Designing a minibinder against a Winslowiella Hcp1 protein

The target is an Hcp1 family type VI secretion system effector from Winslowiella.

Target sequence: MNTDIYMKIDNIQGESQDANHKGWIKVSSFNWGATQPANINVGGGGGTGRVQYQDLQVHAEVDKATPAIMRYLSNGKHINKVELSACHASDGQIEYLRITLEEVLITGASYNGTSHTDKIGMSYKFQAAKVGQQYWELMANGGKGPETASGWHIKENRET

Starting binder sequence: DDSEEEEEDEEAVENLELMLRFMMRIVENPGPGSEEKFDMYMQQFEKGLANLKDKDAPEKLEKRLKKIEKQFEKAAKANQ

Backbone model:
Amino acid sequence: MNTDIYMKIDNIQGESQDANHKGWIKVSSFNWGATQPANINVGGGGGTGRVQYQDLQVHAEVDKATPAIMRYLSNGKHINKVELSACHASDGQIEYLRITLEEVLITGASYNGTSHTDKIGMSYKFQAAKVGQQYWELMANGGKGPETASGWHIKENRET
Amino acid sequence: DDSEEEEEDEEAVENLELMLRFMMRIVENPGPGSEEKFDMYMQQFEKGLANLKDKDAPEKLEKRLKKIEKQFEKAAKANQ
Repeated sequence: MNTDIYMKIDNIQGESQDANHKGWIKVSSFNWGATQPANINVGGGGGTGRVQYQDLQVHAEVDKATPAIMRYLSNGKHINKVELSACHASDGQIEYLRITLEEVLITGASYNGTSHTDKIGMSYKFQAAKVGQQYWELMANGGKGPETASGWHIKENRET
Repeated sequence: DDSEEEEEDEEAVENLELMLRFMMRIVENPGPGSEEKFDMYMQQFEKGLANLKDKDAPEKLEKRLKKIEKQFEKAAKANQ
């Protein structure tokens, strides 16, 4: 079972023709996570420090969204929401993971080109003030299962 | 056409305030690449500040930036 990944950036149009993700950006891979600084564990006070979320990094191909993304990067204009959706590659494109970033700045965009391919690669990086994630188990009948979710206000260092 | 200029400045101020929030987050939790990322936000902030139509609006933003910059310098020295 393969995973299809799509990203929506508010006010920026991509080229996806997928029925559930029209105008989204097709994503080939992503990297995202969080850490707790190790120095906060001295003296047994672990878990009271400030969690650090890394920027969301995605890899995609140059498409019609790329010039708009470069414009937002260049002018520092913020984006209200960025959504990343990972789906089982099934008849219905069943979503199983969603990452939502709010109050977002684009922090990087890098081209990766070679003469031996039909497409030029892109890497995009996003920093957010609020993050969230949702997960749905794939049911035995092929349906979308119950939601498990979390959210974090990074600036306020608290759960949403 | 002052109302359009006010709306443009309001959006620009929101962007600048978000940059200040991200810069303060770096000050509070420095790590690898913090100086480069802080410098990136400083550059974007100065560019955005210079583009404000109302030249009297930026004083509070500049004061906050200078405070954050001093805090970043202290944090960098404390980690030496």

Every structure and binding effect we discuss is predicted by computation, and none has been measured.

Round 1. We begin by changing binder phenylalanine 22 to histidine. Benchmarked against our baseline, the starting design, the variant ranks far lower for predicted binding. Phe22, in the first helix, lies against the target's Leu105, Gln127, Ala128 and Ala129, while the variant has no reliable placement. In this setting, a more polar ring may suit that largely nonpolar patch less well.

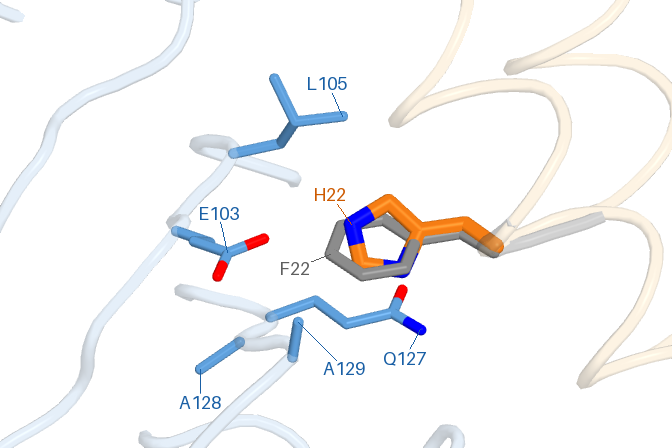
Phenylalanine 22 to histidine, laid onto the earlier pose near target Leu105 and Gln127, with the old side chain gray, the new one orange and target residues blue. Here and below, any dashes link polar atoms that lie close in one sampled model; the text follows the consensus of the predictions, so the two can differ.

Round 2. Next comes asparagine 15 to threonine, also in the first helix. The predicted affinity rises far above the baseline, so we carry this edit forward. Both side chains touch the target's Lys77 and His78 and hydrogen-bond to His78, backbone included. Binder Gln44 even loses a hydrogen bond to target Ser74, so the contacts leave the gain unexplained.

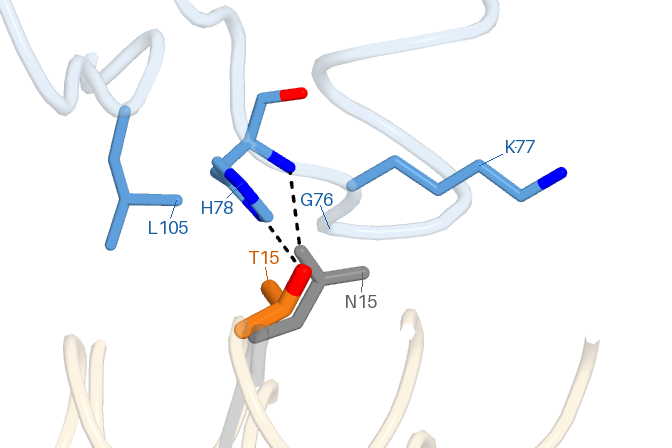
Asparagine 15 to threonine, beside target Lys77 and His78.

Round 3. Now we combine methionine 19 to threonine, phenylalanine 22 to histidine and lysine 37 to arginine. Against the target, this form is predicted to perform far worse than the baseline. Met19 rested on target Gly76, and Lys37, in the second helix, bonded to target Asp55 and Gln127. The new complex is too uncertain to read. Histidine is a suspect after round 1, but is not isolated here.

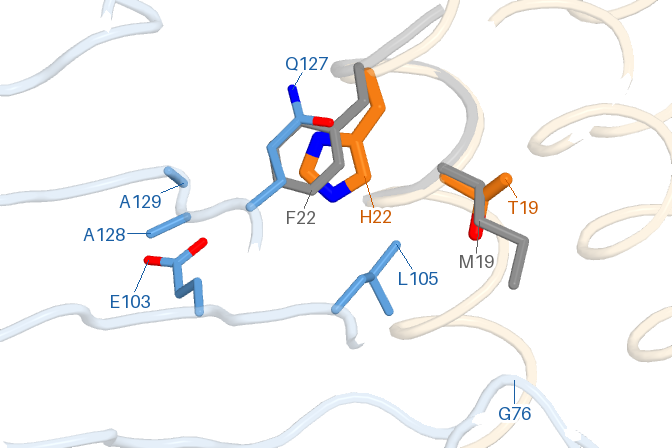
Phenylalanine 22 to histidine and methionine 19 to threonine, laid onto the earlier pose near target Gly76, Leu105 and Gln127.

Round 4. Glutamate 11 to threonine, with methionine 19, arginine 25 and glutamate 28 each to leucine: modelled binding deteriorates sharply versus the baseline. These first-helix residues lay near the target's His78, Gly76, Ile154 and Arg50, respectively. No dependable binding arrangement emerges. Removing so much charge from one helix may matter, but we cannot separate the edits.

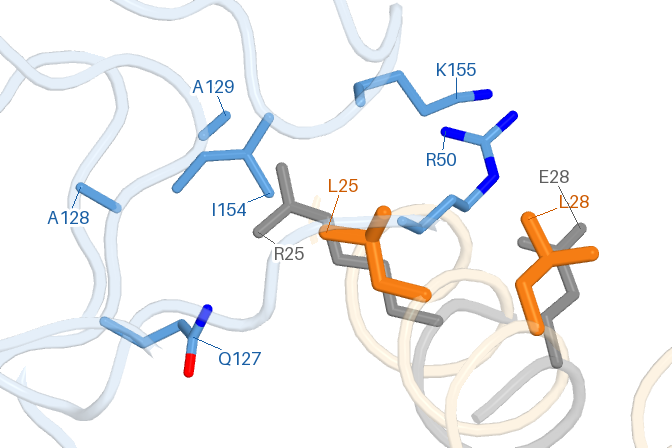
Arginine 25 to leucine and glutamate 28 to leucine, near target Arg50, Ile154 and Lys155.

Round 5. We try glutamate 14 to lysine, phenylalanine 22 to leucine, tyrosine 41 to phenylalanine and proline 58 to alanine. For this binder, the set greatly hinders predicted binding. Leu22 keeps the target's Leu105 and Gln127 but no longer reaches Ala128 or Ala129. Phe41, in the second helix, gains target Thr107 but lacks the hydroxyl that bonded to Gln127, and binder Lys37 loses its bond there too. Those losses plausibly hurt, since position 14 only grazes the target and loop position 58 makes no lasting contact.

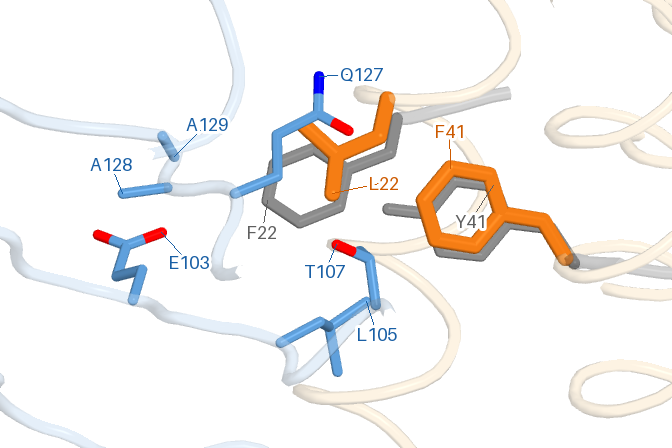
Phenylalanine 22 to leucine and tyrosine 41 to phenylalanine, near target Leu105, Thr107 and Gln127.

Round 6. Here we have glutamate 14 to lysine, leucine 18 to isoleucine and alanine 76 to valine. The variant ranks above the baseline for predicted binding, and all three edits stay. Glu14 only brushed target His78, whereas Lys14 settles against His78 and Glu103, where a positive charge should be more welcome. Ile18 preserves leucine's contacts with target His78, Glu103 and Leu105, and binder Val76, in the third helix, has no steady partner on the target. Binder Glu11 also gains a hydrogen bond to His78. The credit belongs to the set.

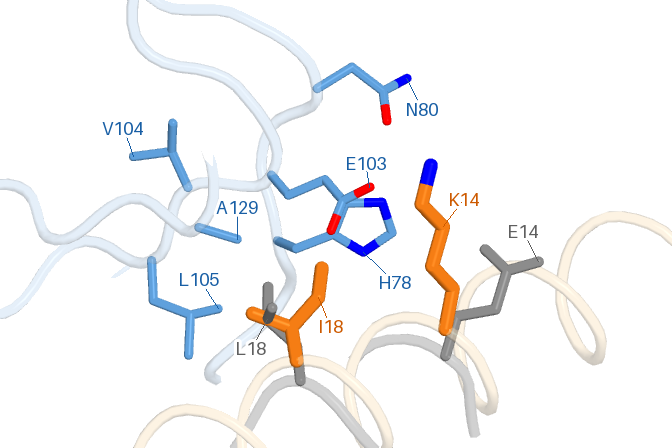
Leucine 18 to isoleucine and glutamate 14 to lysine, near target His78, Glu103 and Leu105.

Round 7. We shorten three side chains: glutamate 11 to aspartate, methionine 19 to threonine and glutamine 44 to asparagine. Predicted affinity climbs above the baseline, and this becomes our new baseline. Yet Asp11 gives up the hydrogen bond to target His78, Thr19 leaves target Gly76 and just skims Leu105, and Asn44 stays in loose contact around target Ser74 and Gly76. The contacts do not account for the improvement.

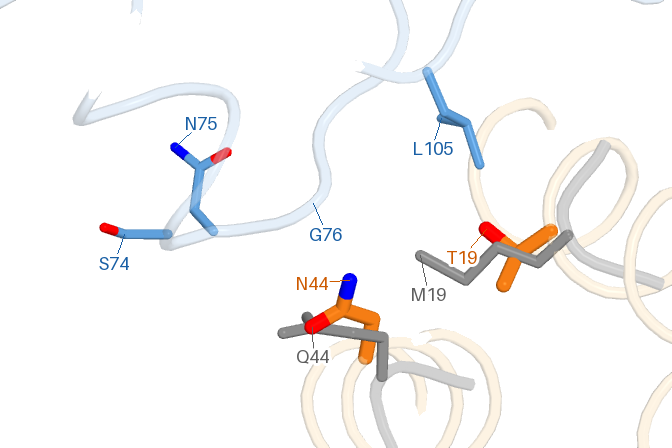
Glutamine 44 to asparagine and methionine 19 to threonine, near target Ser74, Gly76 and Leu105.

Round 8. The edits are phenylalanine 22 to histidine, lysine 37 to arginine and lysine 47 to methionine. This form is expected to perform far worse than the baseline. It cannot be placed with confidence, so we know only what is at stake: Phe22's fit against target Leu105 and its neighbours, Lys37's salt bridge to target Asp55, and Lys47's hydrogen bond to the backbone of target Ser74. A methionine side chain cannot supply that last bond.

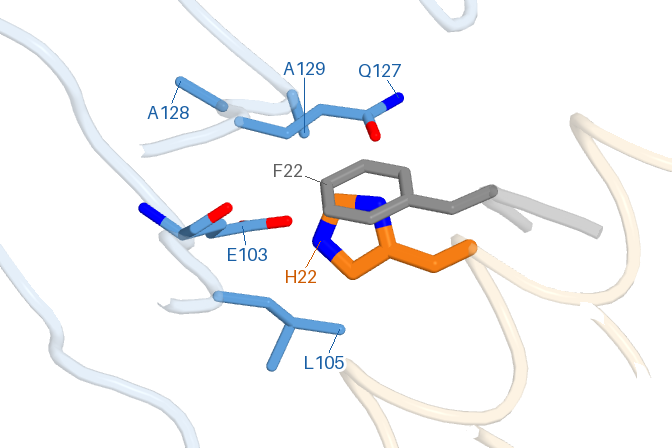
Phenylalanine 22 to histidine, laid onto the earlier pose near target Leu105, Gln127 and Ala129.

Round 9. Threonine 19 to valine: computed binding declines versus the baseline. The two are similar in shape, and each only grazes target Leu105. Elsewhere, binder Asp11 and Lys14 gain contacts while binder Lys37 slips off target Thr107. Perhaps a hydroxyl suits this lightly covered position better than a methyl, but the contacts give no clear answer.

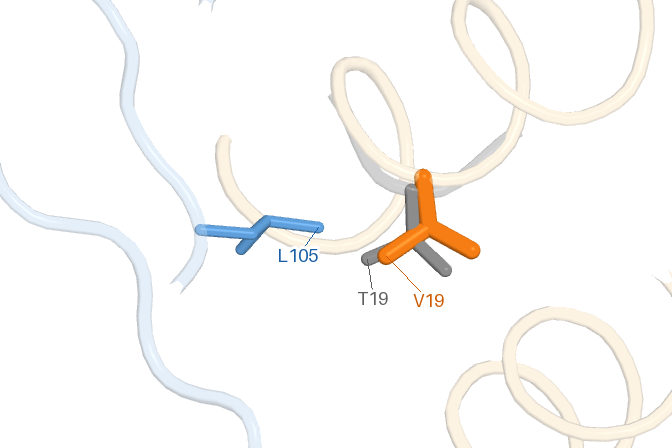
Threonine 19 to valine, beside target Leu105.

Round 10. We take aspartate 11 to asparagine, lysine 14 to glutamine, phenylalanine 22 to alanine and tyrosine 41 to phenylalanine. Together they hinder predicted binding. Asn11 and Gln14 only skim target His78, which Lys14 had rested against. Ala22 scarcely reaches the target patch the ring covered, and Phe41 again forfeits the hydrogen bond to target Gln127. Any of these losses could contribute.

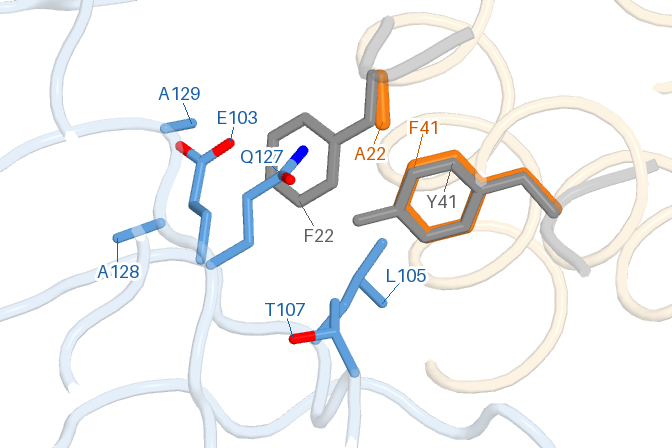
Phenylalanine 22 to alanine and tyrosine 41 to phenylalanine, near target Leu105, Thr107 and Gln127.

Round 11. Now we make a single edit, phenylalanine 22 to tyrosine. Set against the baseline, it ranks far lower for predicted binding. Just one hydroxyl is added, yet the binder no longer has a trustworthy placement. We might infer that the site formed by target Leu105 and Gln127 through Ala129 has little room for a longer ring.

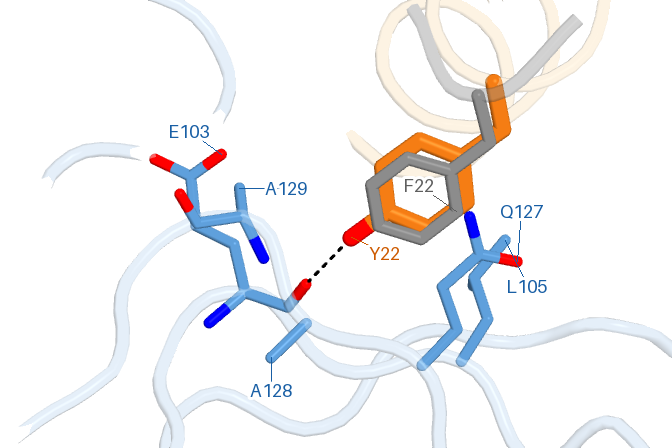
Phenylalanine 22 to tyrosine, near target Glu103, Leu105 and Ala129.

Round 12. Next are isoleucine 18 to glutamine, threonine 19 to isoleucine and arginine 21 to lysine. Predicted affinity sinks far below the baseline. Ile18 covered target His78, Glu103 and Leu105, Thr19 was peripheral, and Arg21 formed a salt bridge with Glu103 while lying close to the like-charged target Lys155. The new contacts cannot be resolved. Putting a polar amide against Leu105 is one possible cause.

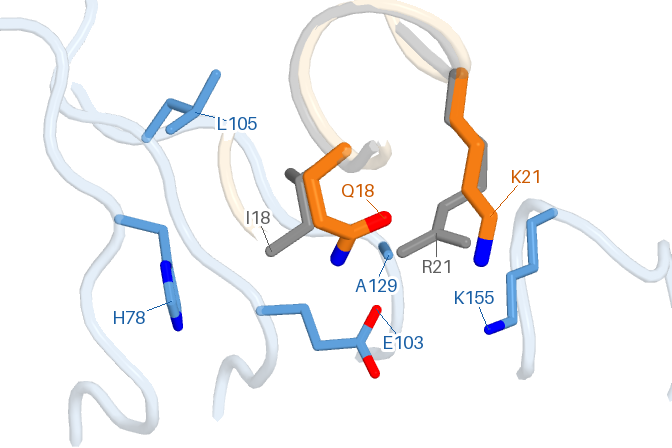
Isoleucine 18 to glutamine and arginine 21 to lysine, laid onto the earlier pose near target His78, Glu103, Leu105 and Lys155.

Round 13. We change proline 30 to tyrosine, in the loop after the binder's first helix. Against the target, this form performs far worse than the baseline in the prediction. Neither residue makes steady contact with the target, so the interface offers no explanation. Proline restricts the backbone, and may help hold the turn between the helices.

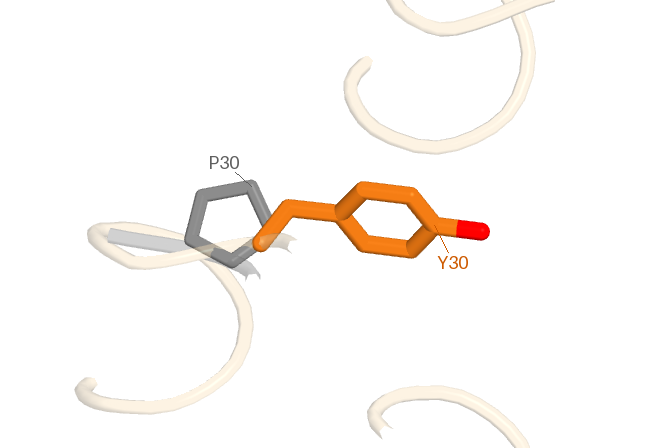
Proline 30 to tyrosine, with no target residue close enough to be drawn.

Round 14. Lysine 37 to leucine: predicted binding deteriorates versus the baseline. Leucine still lies against target Thr107, but the salt bridge to target Asp55 and the hydrogen bond to target Gln127 disappear. Because this edit stands alone, it suggests that the charged tip matters here.

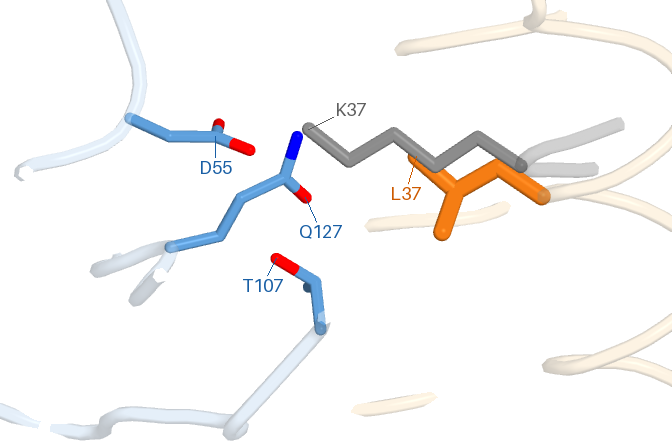
Lysine 37 to leucine, near target Asp55, Thr107 and Gln127.

Round 15. We combine isoleucine 18 to tyrosine, phenylalanine 22 to isoleucine and tyrosine 41 to asparagine. For this binder, that severely hinders predicted binding. All three original residues touch target Leu105, and the variant finds no convincing position on the target. Reshaping them together probably disrupts the fit around that leucine.

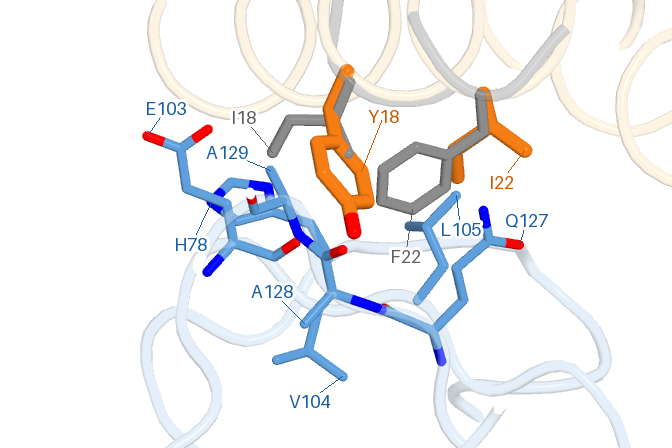
Phenylalanine 22 to isoleucine and isoleucine 18 to tyrosine, laid onto the earlier pose near target His78, Leu105 and Gln127.

Round 16. We try lysine 37 to arginine by itself. It ranks about equally with the baseline for predicted binding, so lysine stays. Arginine reproduces the salt bridge to target Asp55, the contact with Thr107 and the hydrogen bond to Gln127. Either long, positive side chain seems to serve.

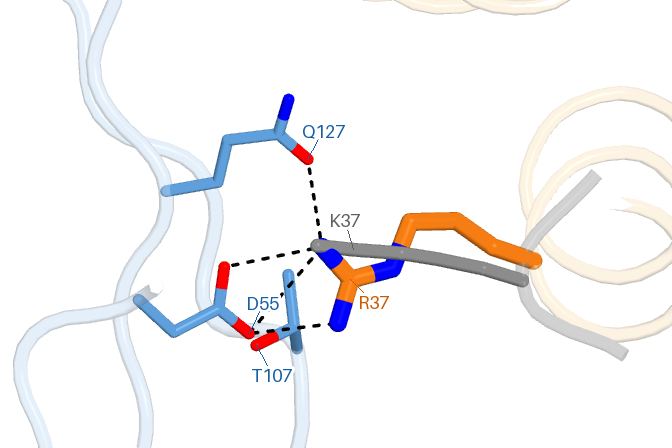
Lysine 37 to arginine, near target Asp55, Thr107 and Gln127.

Round 17. The edits are phenylalanine 22 to histidine, arginine 25 to methionine, lysine 37 to arginine and glycine 48 to asparagine. Predicted affinity rises above the baseline, and we keep all four. His22 covers the same patch as phenylalanine and adds a hydrogen bond to the backbone of target Glu103. Arg25 touched only target Ile154, while Met25 also reaches Ala129 and Lys155, with no positive charge to repel that lysine. Arg37 retains lysine's contacts, and Asn48 creates a hydrogen bond from the second helix to the backbone of target Asn75. Binder Asp11 also gains a salt bridge to target Lys77. Histidine appeared in much poorer variants earlier, so its effect seems to depend on its surroundings. Met25, one helical turn away, may help accommodate it, though no variant isolates this.

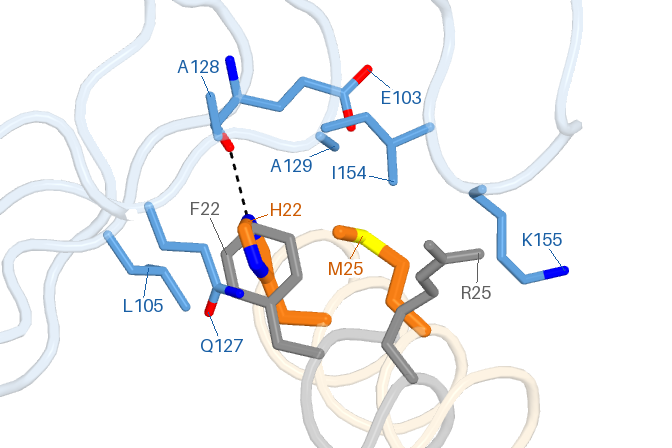
Phenylalanine 22 to histidine and arginine 25 to methionine, near target Glu103, Leu105, Ala129, Ile154 and Lys155.

Round 18. We make lysine 14 to aspartate, arginine 21 to asparagine, methionine 24 to aspartate and tyrosine 41 to methionine. This form is predicted to perform worse than the baseline. Asp14 loses a hydrogen bond to target Asn80 and most of its contact with His78. Asn21 reduces the salt bridge with target Glu103 to a hydrogen bond. Asp24 touches target Lys155 as methionine did, without forming a salt bridge, and Met41 only brushes target Leu105 and Gln127. The cost is probably shared.

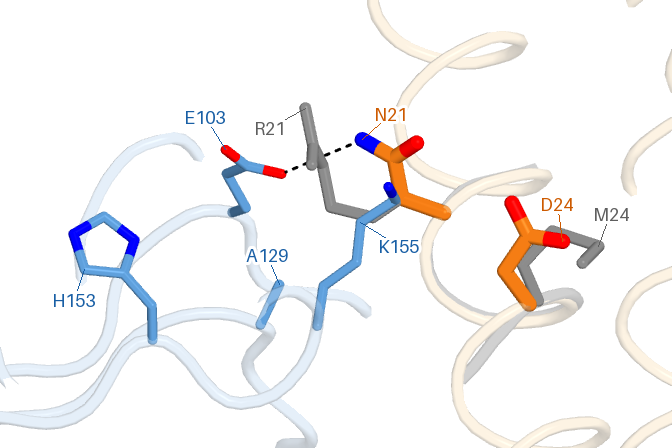
Arginine 21 to asparagine and methionine 24 to aspartate, near target Glu103 and Lys155.

The best design overall is therefore the one from round 17, which also carries the edits of rounds 2, 6 and 7. It is predicted to bind far better than the starting design, with a confidently modelled interface.

Final binder sequence: DDSEEEEEDEDAVKTLEITLRHMMMIVENPGPGSEERFDMYMQNFEKNLANLKDKDAPEKLEKRLKKIEKQFEKAVKANQ

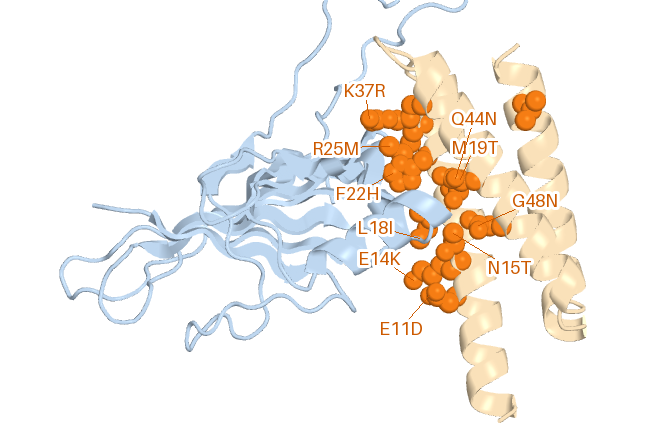
The final complex, with the target pale blue, the binder pale orange and side chains that differ from the start as orange spheres.

So what does this target want? The predictions favor a close fit around its Leu105, supplied by binder positions 18, 22 and 41. That means a branched nonpolar side chain at 18, a compact ring at 22, and tyrosine at 41 to hydrogen-bond with target Gln127. Phenylalanine serves at 22, while histidine is favored only in the company of Met25, Arg37 and Asn48.

Around that centre, the predictions favor complementary charges: binder Asp11 for target Lys77, Arg21 for Glu103, Glu28 for Arg50 and Lys155, and lysine or arginine at 37 for Asp55. Binder Thr15, the clearest single gain, and Lys14 engage target His78. Binder Met25 covers target Ile154, while binder Asn29, Lys47 and Asn48 hydrogen-bond to the backbone of the target.

They argue against tyrosine at binder position 22, valine at 19, leucine at 37 and tyrosine in place of Pro30. With less certainty, since the edits came in groups, they also discourage giving up the ring at 22, the hydroxyl at 41 or the nonpolar character of 18.